# Side-chain swaps in a minibinder against a turtle C-type lectin domain protein

How does a small helical protein cover a greasy helix while also satisfying the polar groups beside it? That is the problem at this site on a C-type lectin domain-containing protein from Terrapene carolina triunguis, where leucine, methionine and aromatic side chains lie near loops offering hydrogen bonds. The sequence shown may be one domain of the protein.

Target: MCSTLCTVGSPNEVSPITQCMQNLLLYFVVLAFDGTITTFGKKMFATNGQEVDFETTLEACKQAGGSIASPRNKGENDAVFSIVRLFNSYTYLGIKGGGIPGKFSFLDGTAINYTNWHAGEPSDIGKENCMEMCTDGAWNGTSCNQYRLTICEF

Starting minibinder, 91 residues: GRAERRRMRRALETIFRNPRRYPRFVAFLLEQDLSERVARALIERFRRSDDPIVRRLARKARGKRDLRAILEYLLANPVDDDDAFERLVAQ

The two are predicted to dock like this:
Amino acid sequence: MCSTLCTVGSPNEVSPITQCMQNLLLYFVVLAFDGTITTFGKKMFATNGQEVDFETTLEACKQAGGSIASPRNKGENDAVFSIVRLFNSYTYLGIKGGGIPGKFSFLDGTAINYTNWHAGEPSDIGKENCMEMCTDGAWNGTSCNQYRLTICEF
Amino acid sequence: GRAERRRMRRALETIFRNPRRYPRFVAFLLEQDLSERVARALIERFRRSDDPIVRRLARKARGKRDLRAILEYLLANPVDDDDAFERLVAQ
Repeated sequence: MCSTLCTVGSPNEVSPITQCMQNLLLYFVVLAFDGTITTFGKKMFATNGQEVDFETTLEACKQAGGSIASPRNKGENDAVFSIVRLFNSYTYLGIKGGGIPGKFSFLDGTAINYTNWHAGEPSDIGKENCMEMCTDGAWNGTSCNQYRLTICEF
Repeated sequence: GRAERRRMRRALETIFRNPRRYPRFVAFLLEQDLSERVARALIERFRRSDDPIVRRLARKARGKRDLRAILEYLLANPVDDDDAFERLVAQ
């Protein structure tokens, strides 16, 4: 029974007690750091301070009631970047390759209009189908099994 | 809102004050892939623990590897009360 201290709403594989512990850790991060939650427009971005692979990031954000950070304009990119700068840690974005080299889309299938690529990106030479924001705020293609800071949008 | 934030803060303060009482939360932390920044923040909180061994370990600690050592010490030396976490979060 965690309803009074922790939110419930986990995927069907996470126990209520585990969800409580995840929420307490998230709250510790919020209390310990200024700027772990940022906003732009109607979106809020937040981190739980963990560095995990892409699939784990997707699951963590879903369990928190949101989705992986997917900046769609400069303001949203800057909001995500402020968290990246605070932690000095790369983060995965909700952008994946669609099987055609150099072609990327948001995970919900919508087209990408805003981009912030590093020079020479996106590369079409790798086996990487994931996208990351680097510590300078620009985007690289990368493999999905690196360990990156979890940033979710809400 | 505001009431939930206060309860979360108090629960965390309670845990970090006497972390040997909360081995389930300690085990949970040990399994997380924390950034160096979060690890250092956790270490800072352990420096104010009531447990003098935890304080000594935390004083010397710098990052994730040292945090792991603190967590392992706590799991090896629990206060025998496995339901403490459930009682803490229930009310």

Every structure here is a model, and every gain or loss is a computed estimate, not a measurement. Each variant is compared with the baseline, the best design so far. Swaps are always in the binder and come in pairs, so neither can be given sole credit or blame.

## Q32M and F85Y

This variant scores far below the starting design. Binder Q32, in a loop, hydrogen-bonds to target Q50, while F85 in helix 6 lies against target I17, C20, M21 and L24. Methionine gives up the amide, and tyrosine brings a hydroxyl to a nonpolar patch. Either could be costly, but the variant has no reliable pose to inspect.

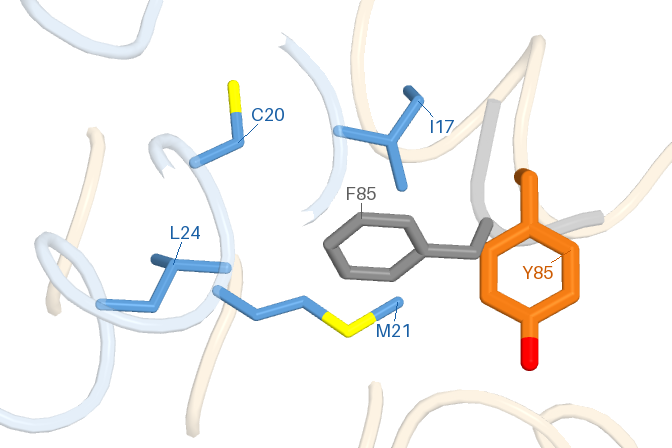
F85Y overlaid on the earlier pose near target I17, C20, M21 and L24, with the old side chain gray, the new one orange and target residues blue. Only one of the repeated predictions is pictured each time, with dashes for its possible hydrogen bonds; the text goes by what most predictions agree on, which may be fewer bonds.

## I15L and A41M

The pair is computed to be unfavorable. Binder I15 in helix 1 only grazes target L24, and A41 in helix 3 sits against target F28 and F33. Methionine may be too long for a place where a methyl group already reaches both rings, though the variant's placement is too uncertain to tell.

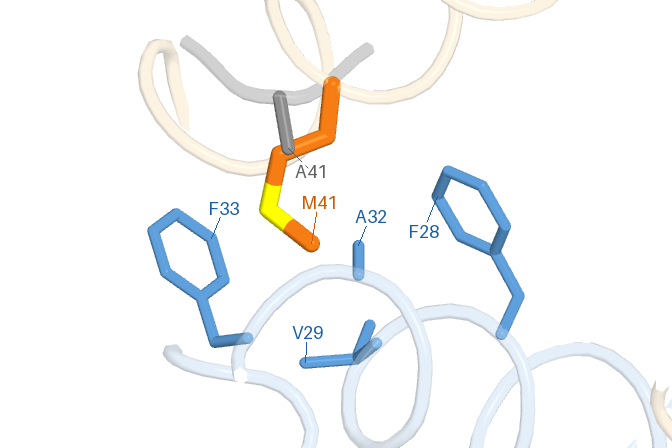
A41M beside target F28, V29, A32 and F33.

## R7K and R9F

These helix 1 swaps are predicted to be damaging. Binder R7 brushes target T4 and L5, and R9 rests on target L31. Phenylalanine seems a reasonable neighbor for leucine, but it lacks arginine's flexibility and water-friendly tip. No dependable pose emerges, leaving the cause open.

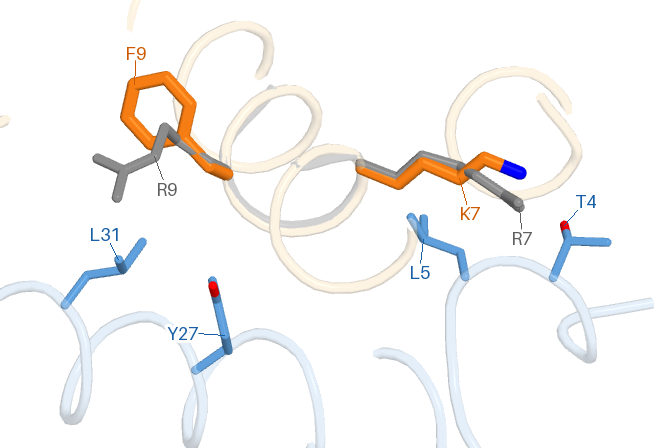
R9F and R7K overlaid on the earlier pose, with target T4, L5, Y27 and L31.

## F28V and S35G

The variant scores below the baseline. Binder F28, in helix 2, spans target M21, Q22 and L25. Binder S35 ties its loop to the target G49 backbone with hydrogen bonds and touches target E51. The new binding mode is unresolved, but valine probably covers less surface, while glycine removes a hydroxyl and may loosen the loop.

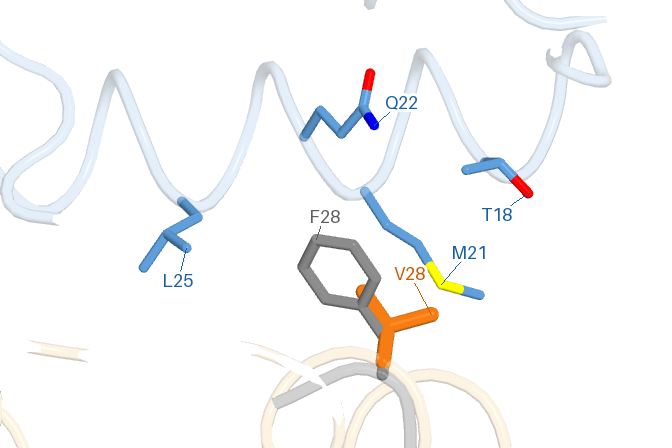
F28V overlaid on the earlier pose, facing target M21, Q22 and L25.

## L12V and F28K

Together these are computed to be strongly unfavorable. Binder L12 in helix 1 nestles among target L24, Y27 and F28. Valine is shorter and less suited to a helix, and lysine at binder position 28 puts a charge where a ring covered target M21 and L25. The model settles on no clear arrangement, plausibly because two nonpolar contacts are weakened at once.

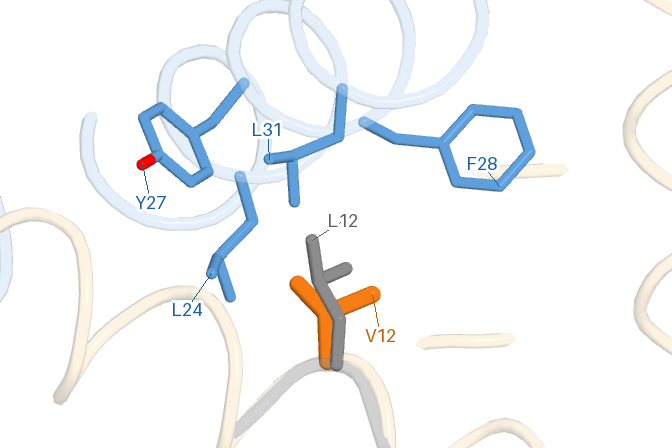
L12V overlaid on the earlier pose, among target L24, Y27, F28 and L31.

## D33N and F85W

This pair is predicted to be advantageous and becomes the baseline. Binder N33 keeps the loop's backbone-to-backbone hydrogen bond with target E51 and adds another to that residue's backbone. Asparagine can donate a bond where aspartate normally cannot, and it removes a negative charge beside a glutamate.

Binder W85 meets the same target residues as F85 did, I17, C20, M21 and L24, and its broader ring may cover them better. The gain comes even though binder E86 loses contact with target I17, and binder V89 with target C2 and L5.

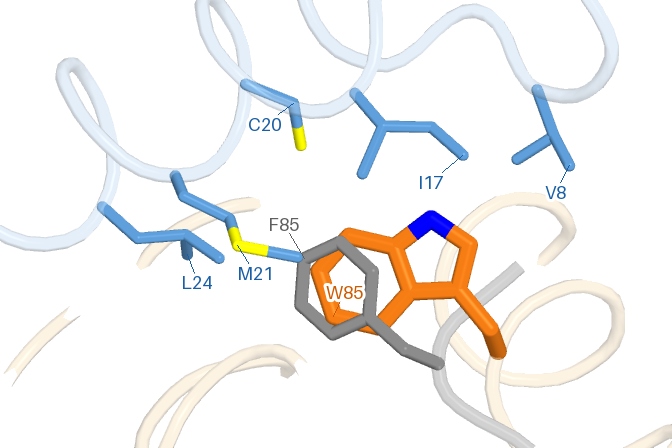
F85W against target I17, C20, M21 and L24.

## R5Q and R7Q

The variant scores above the baseline, and both glutamines are carried forward. Binder R7 only skims target S3, whereas Q7 hydrogen-bonds to target S3, T4 and the L5 backbone, and leans on L5. A compact amide that both donates and accepts seems suited to this hydroxyl-rich stretch. Binder Q5, meanwhile, has a fainter contact with target Y27 than R5 had, so the visible gains are at position 7.

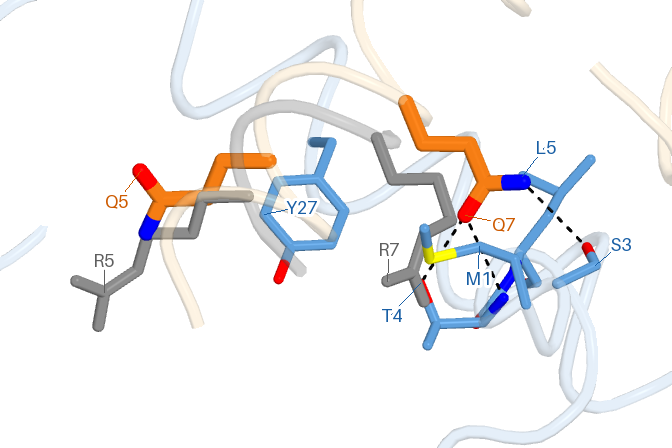
R7Q and R5Q near target S3, T4, L5 and Y27.

## R24H and L42K

These swaps are predicted to be severely damaging. In the baseline, binder R24 in helix 2 touches target I17, and L42 in helix 3 touches target F28. The variant docks differently, with H24 at target A64, and K42 against target A32 and hydrogen-bonded to the target D34 backbone. A charge may be a poor partner for the target F28 ring, and the new contacts apparently do not compensate.

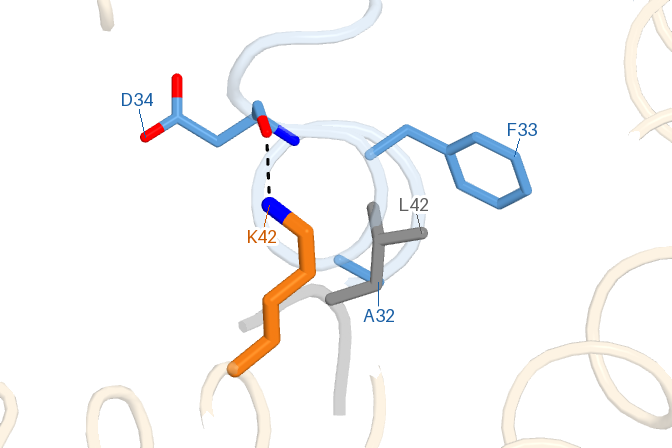
L42K near target A32, F33 and D34, with the old binder overlaid on the new pose.

## M8Q and L88N

The result falls far below the baseline. Binder M8 in helix 1 lies among target L5, N23, L24 and Y27, while L88 in helix 6 just reaches target L5. Glutamine is close to methionine in size, so its polarity is a likely liability in this mostly nonpolar spot. Asparagine could also weaken helix 6. Without a trustworthy pose, both remain inferences.

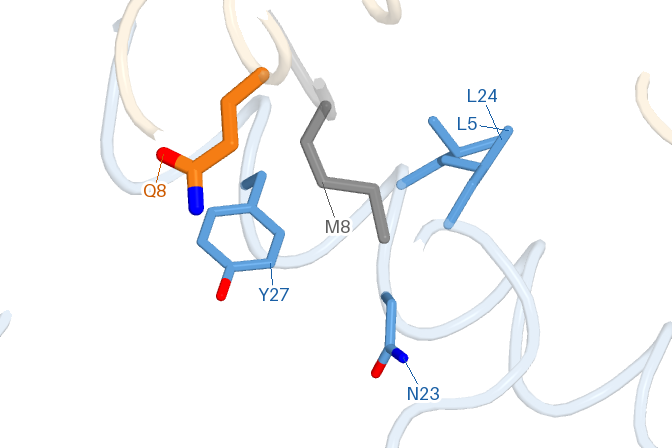
M8Q overlaid on the earlier pose, surrounded by target L5, N23, L24 and Y27.

## E4K and F16W

This combination is computed to be highly unfavorable. Both positions lie in helix 1. Binder E4 lightly touches target T4, V8 and Y27, and K4 still brushes T4 and Y27. Binder W16 meets target F28 just as F16 did. Charge reversal or extra bulk could matter, but such similar contacts do not explain so large a drop.

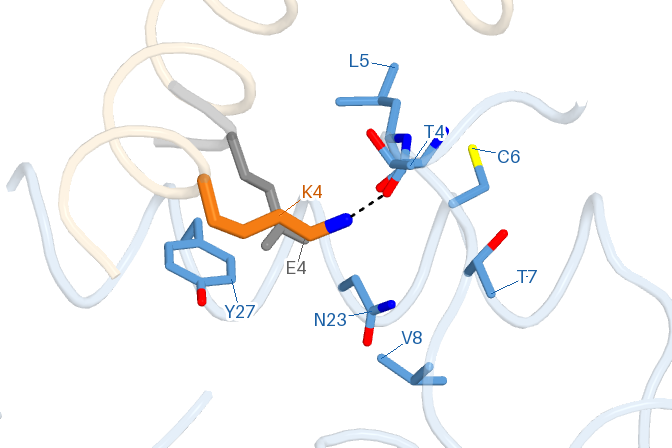
E4K near target T4, V8 and Y27.

## E4D and A41Y

The variant scores below the baseline. Binder D4 forms a hydrogen bond and a closer contact with target T4, and Y41 adds target A32 to alanine's partners, target F28 and F33. Added contacts are evidently not enough. The tyrosine may crowd helix 3 against the target, or aspartate may be a poorer helix former than the glutamate it replaces.

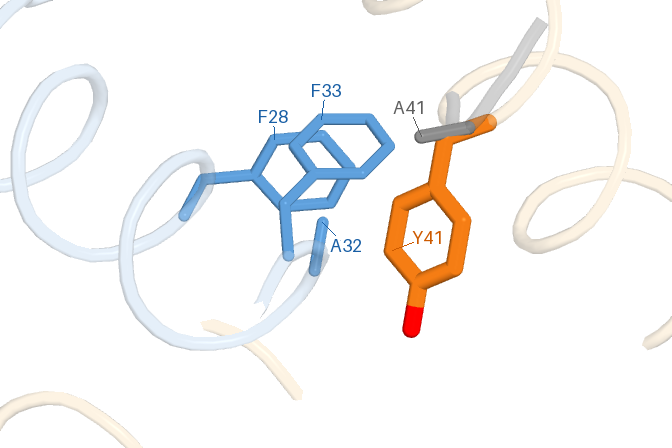
A41Y beside target F28, A32 and F33.

## F28L and V89Y

The predicted damage from this pair is large. Binder V89 in helix 6 touches target L5 and makes a backbone hydrogen bond to target S3, and tyrosine would need much more room there. Leucine keeps binder position 28 nonpolar but loses the flat face that spans target M21, Q22 and L25. The variant cannot be placed with confidence, so neither explanation can be checked.

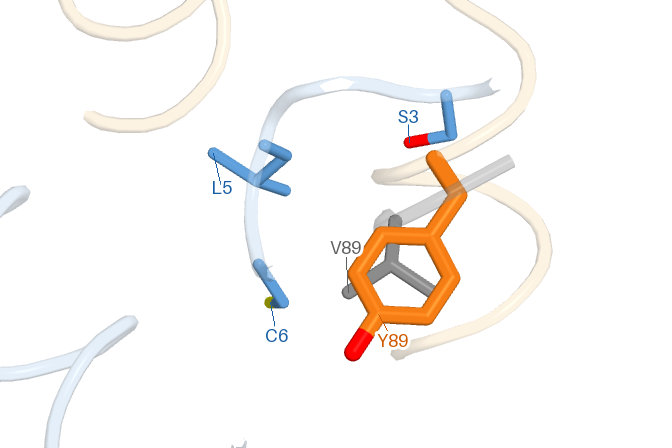
V89Y overlaid on the earlier pose, next to target S3, L5 and C6.

## L34K and A41V

These swaps are computed to be very unfavorable. Binder L34 reaches from the loop to target L25, but K34 keeps no consistent partner. The binder adopts another pose, with V41 touching target L86 in place of target F28 and F33. A charged residue may abandon the leucine contact, and even valine's modest branching may be too much at position 41.

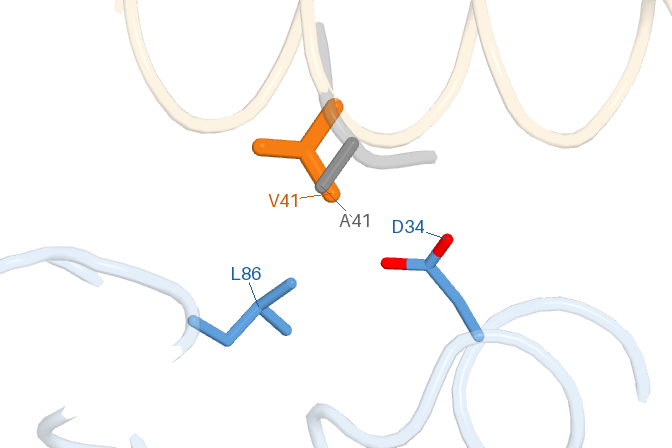
A41V near target D34 and L86, with the old binder overlaid on the new pose.

## M8F and L42M

The pair is computed to be favorable, and both swaps join the baseline. Binder F8 keeps methionine's partners, target L5, N23, L24 and Y27, while M42 keeps leucine's contact with target F28. Elsewhere, binder I15 and W85 pick up contact with target L24, and binder V38 with target F28. A ring at position 8 and a flexible nonpolar chain at 42 may let the helices seat more snugly. That reading also fits the losses in variants with polar Q8 or charged K42.

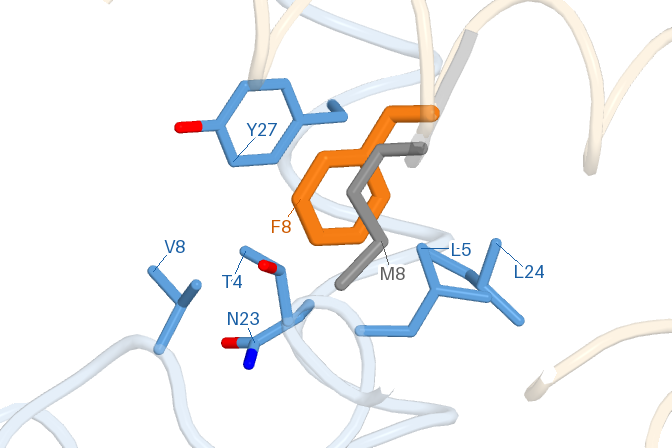
M8F among target L5, N23, L24 and Y27.

## F28L and N33R

This variant scores far below the baseline. Binder N33 touches target E51 and hydrogen-bonds to its backbone. Arginine could in principle pair with the glutamate, but no credible pose supports that. Leucine again removes the binder ring from target M21, Q22 and L25. Its appearance in two large losses makes it a suspect, though it is never tested alone.

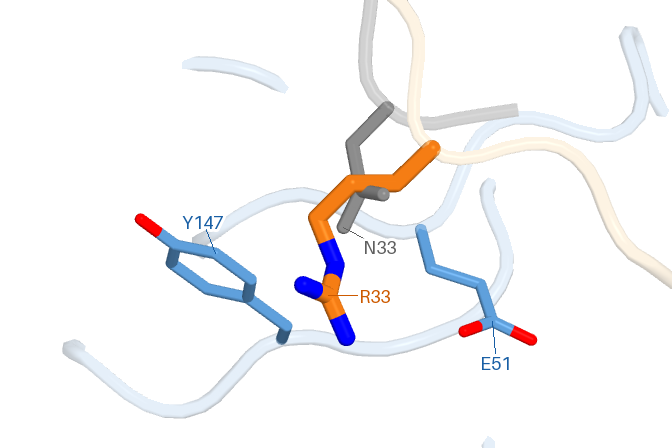
N33R near target E51 and Y147.

## L12A and R37G

The combination is predicted to be strongly damaging. Binder A12 still touches target Y27 and F28 and gains L31, but loses L24. In helix 3, binder R37 lies along target F33 and F87 and hydrogen-bonds to the target L86 backbone, whereas G37 hardly reaches F33.

Other contacts shift too. Binder F8, I15 and F16 gain target C20, F28 and L31 respectively, while binder A11, N33 and L34 lose their packing with target L5, E51 and L25. The binder seems to resettle around the missing side chains without making up for them.

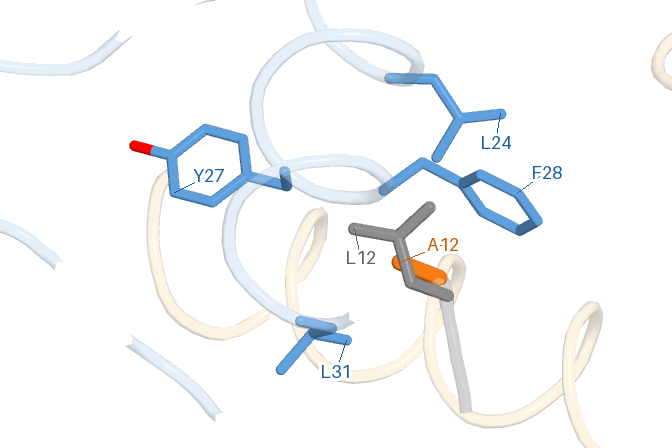
L12A among target L24, Y27, F28 and L31, with the old binder overlaid on the new pose.

## Q7K and A41Y

These swaps land far below the baseline. Binder K7 only grazes target T4, giving up glutamine's hydrogen bond there and its contact with target L5. Binder Y41 touches target F28, L31 and A32 but no longer F33, and binder I15 loses target L24. Lysine may be a poor substitute for the amide, and tyrosine may again be too large.

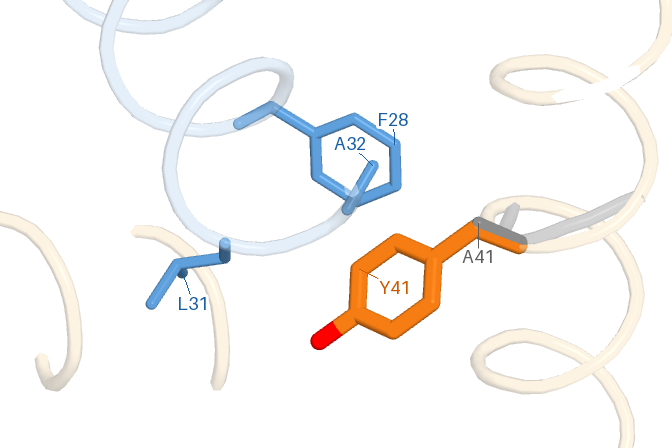
A41Y beside target F28, L31 and A32, with the old binder overlaid on the new pose.

## The final design

The best design carries R5Q, R7Q, M8F, D33N, L42M and F85W. It scores far above the start and its interface is modelled with confidence, although whether it really binds is unknown.

Final sequence: GRAEQRQFRRALETIFRNPRRYPRFVAFLLEQNLSERVARAMIERFRRSDDPIVRRLARKARGKRDLRAILEYLLANPVDDDDAWERLVAQ

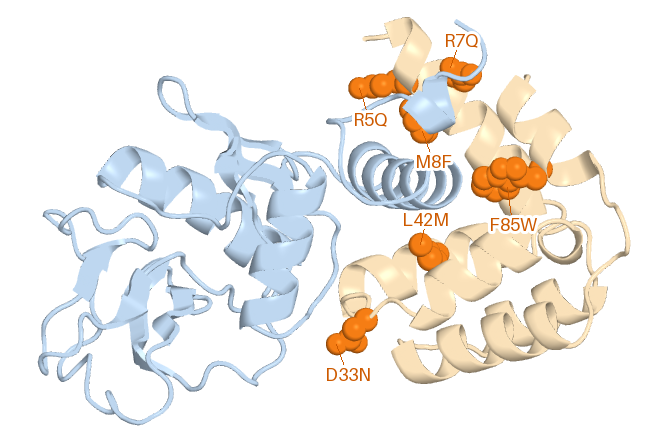
The whole final complex, with the target pale blue, the binder pale orange and the side chains that differ from the start as orange spheres.

## What the predictions favor at this site

The predictions favor broad nonpolar coverage of the target helix. Binder F8 and L12 cover target L24 and Y27, binder F25 and W85 cover target M21 and L24, and binder F28 and L34 meet target L25. Target F28 is surrounded by binder L12, F16, V38, A41, M42 and R45. The preferred side chains are aromatic at binder positions 8, 28 and 85, leucine at 12 and 34, nonpolar at 42, and small at 41.

Around the edges, the models favor neutral hydrogen bonders: binder Q7 at target T4, and binder Q32, N33 and S35 along target G49, Q50 and E51. Binder R37 adds contact with target F33 and F87 and a bond to the L86 backbone, while binder K64 forms a salt bridge with target E51.

Within the limits of paired swaps, the predictions argue against shrinking binder L12, replacing binder F28, enlarging A41, using lysine at 7, or placing polar or charged groups at 8, 34 and 42. Extra contacts alone do not guarantee a better predicted design.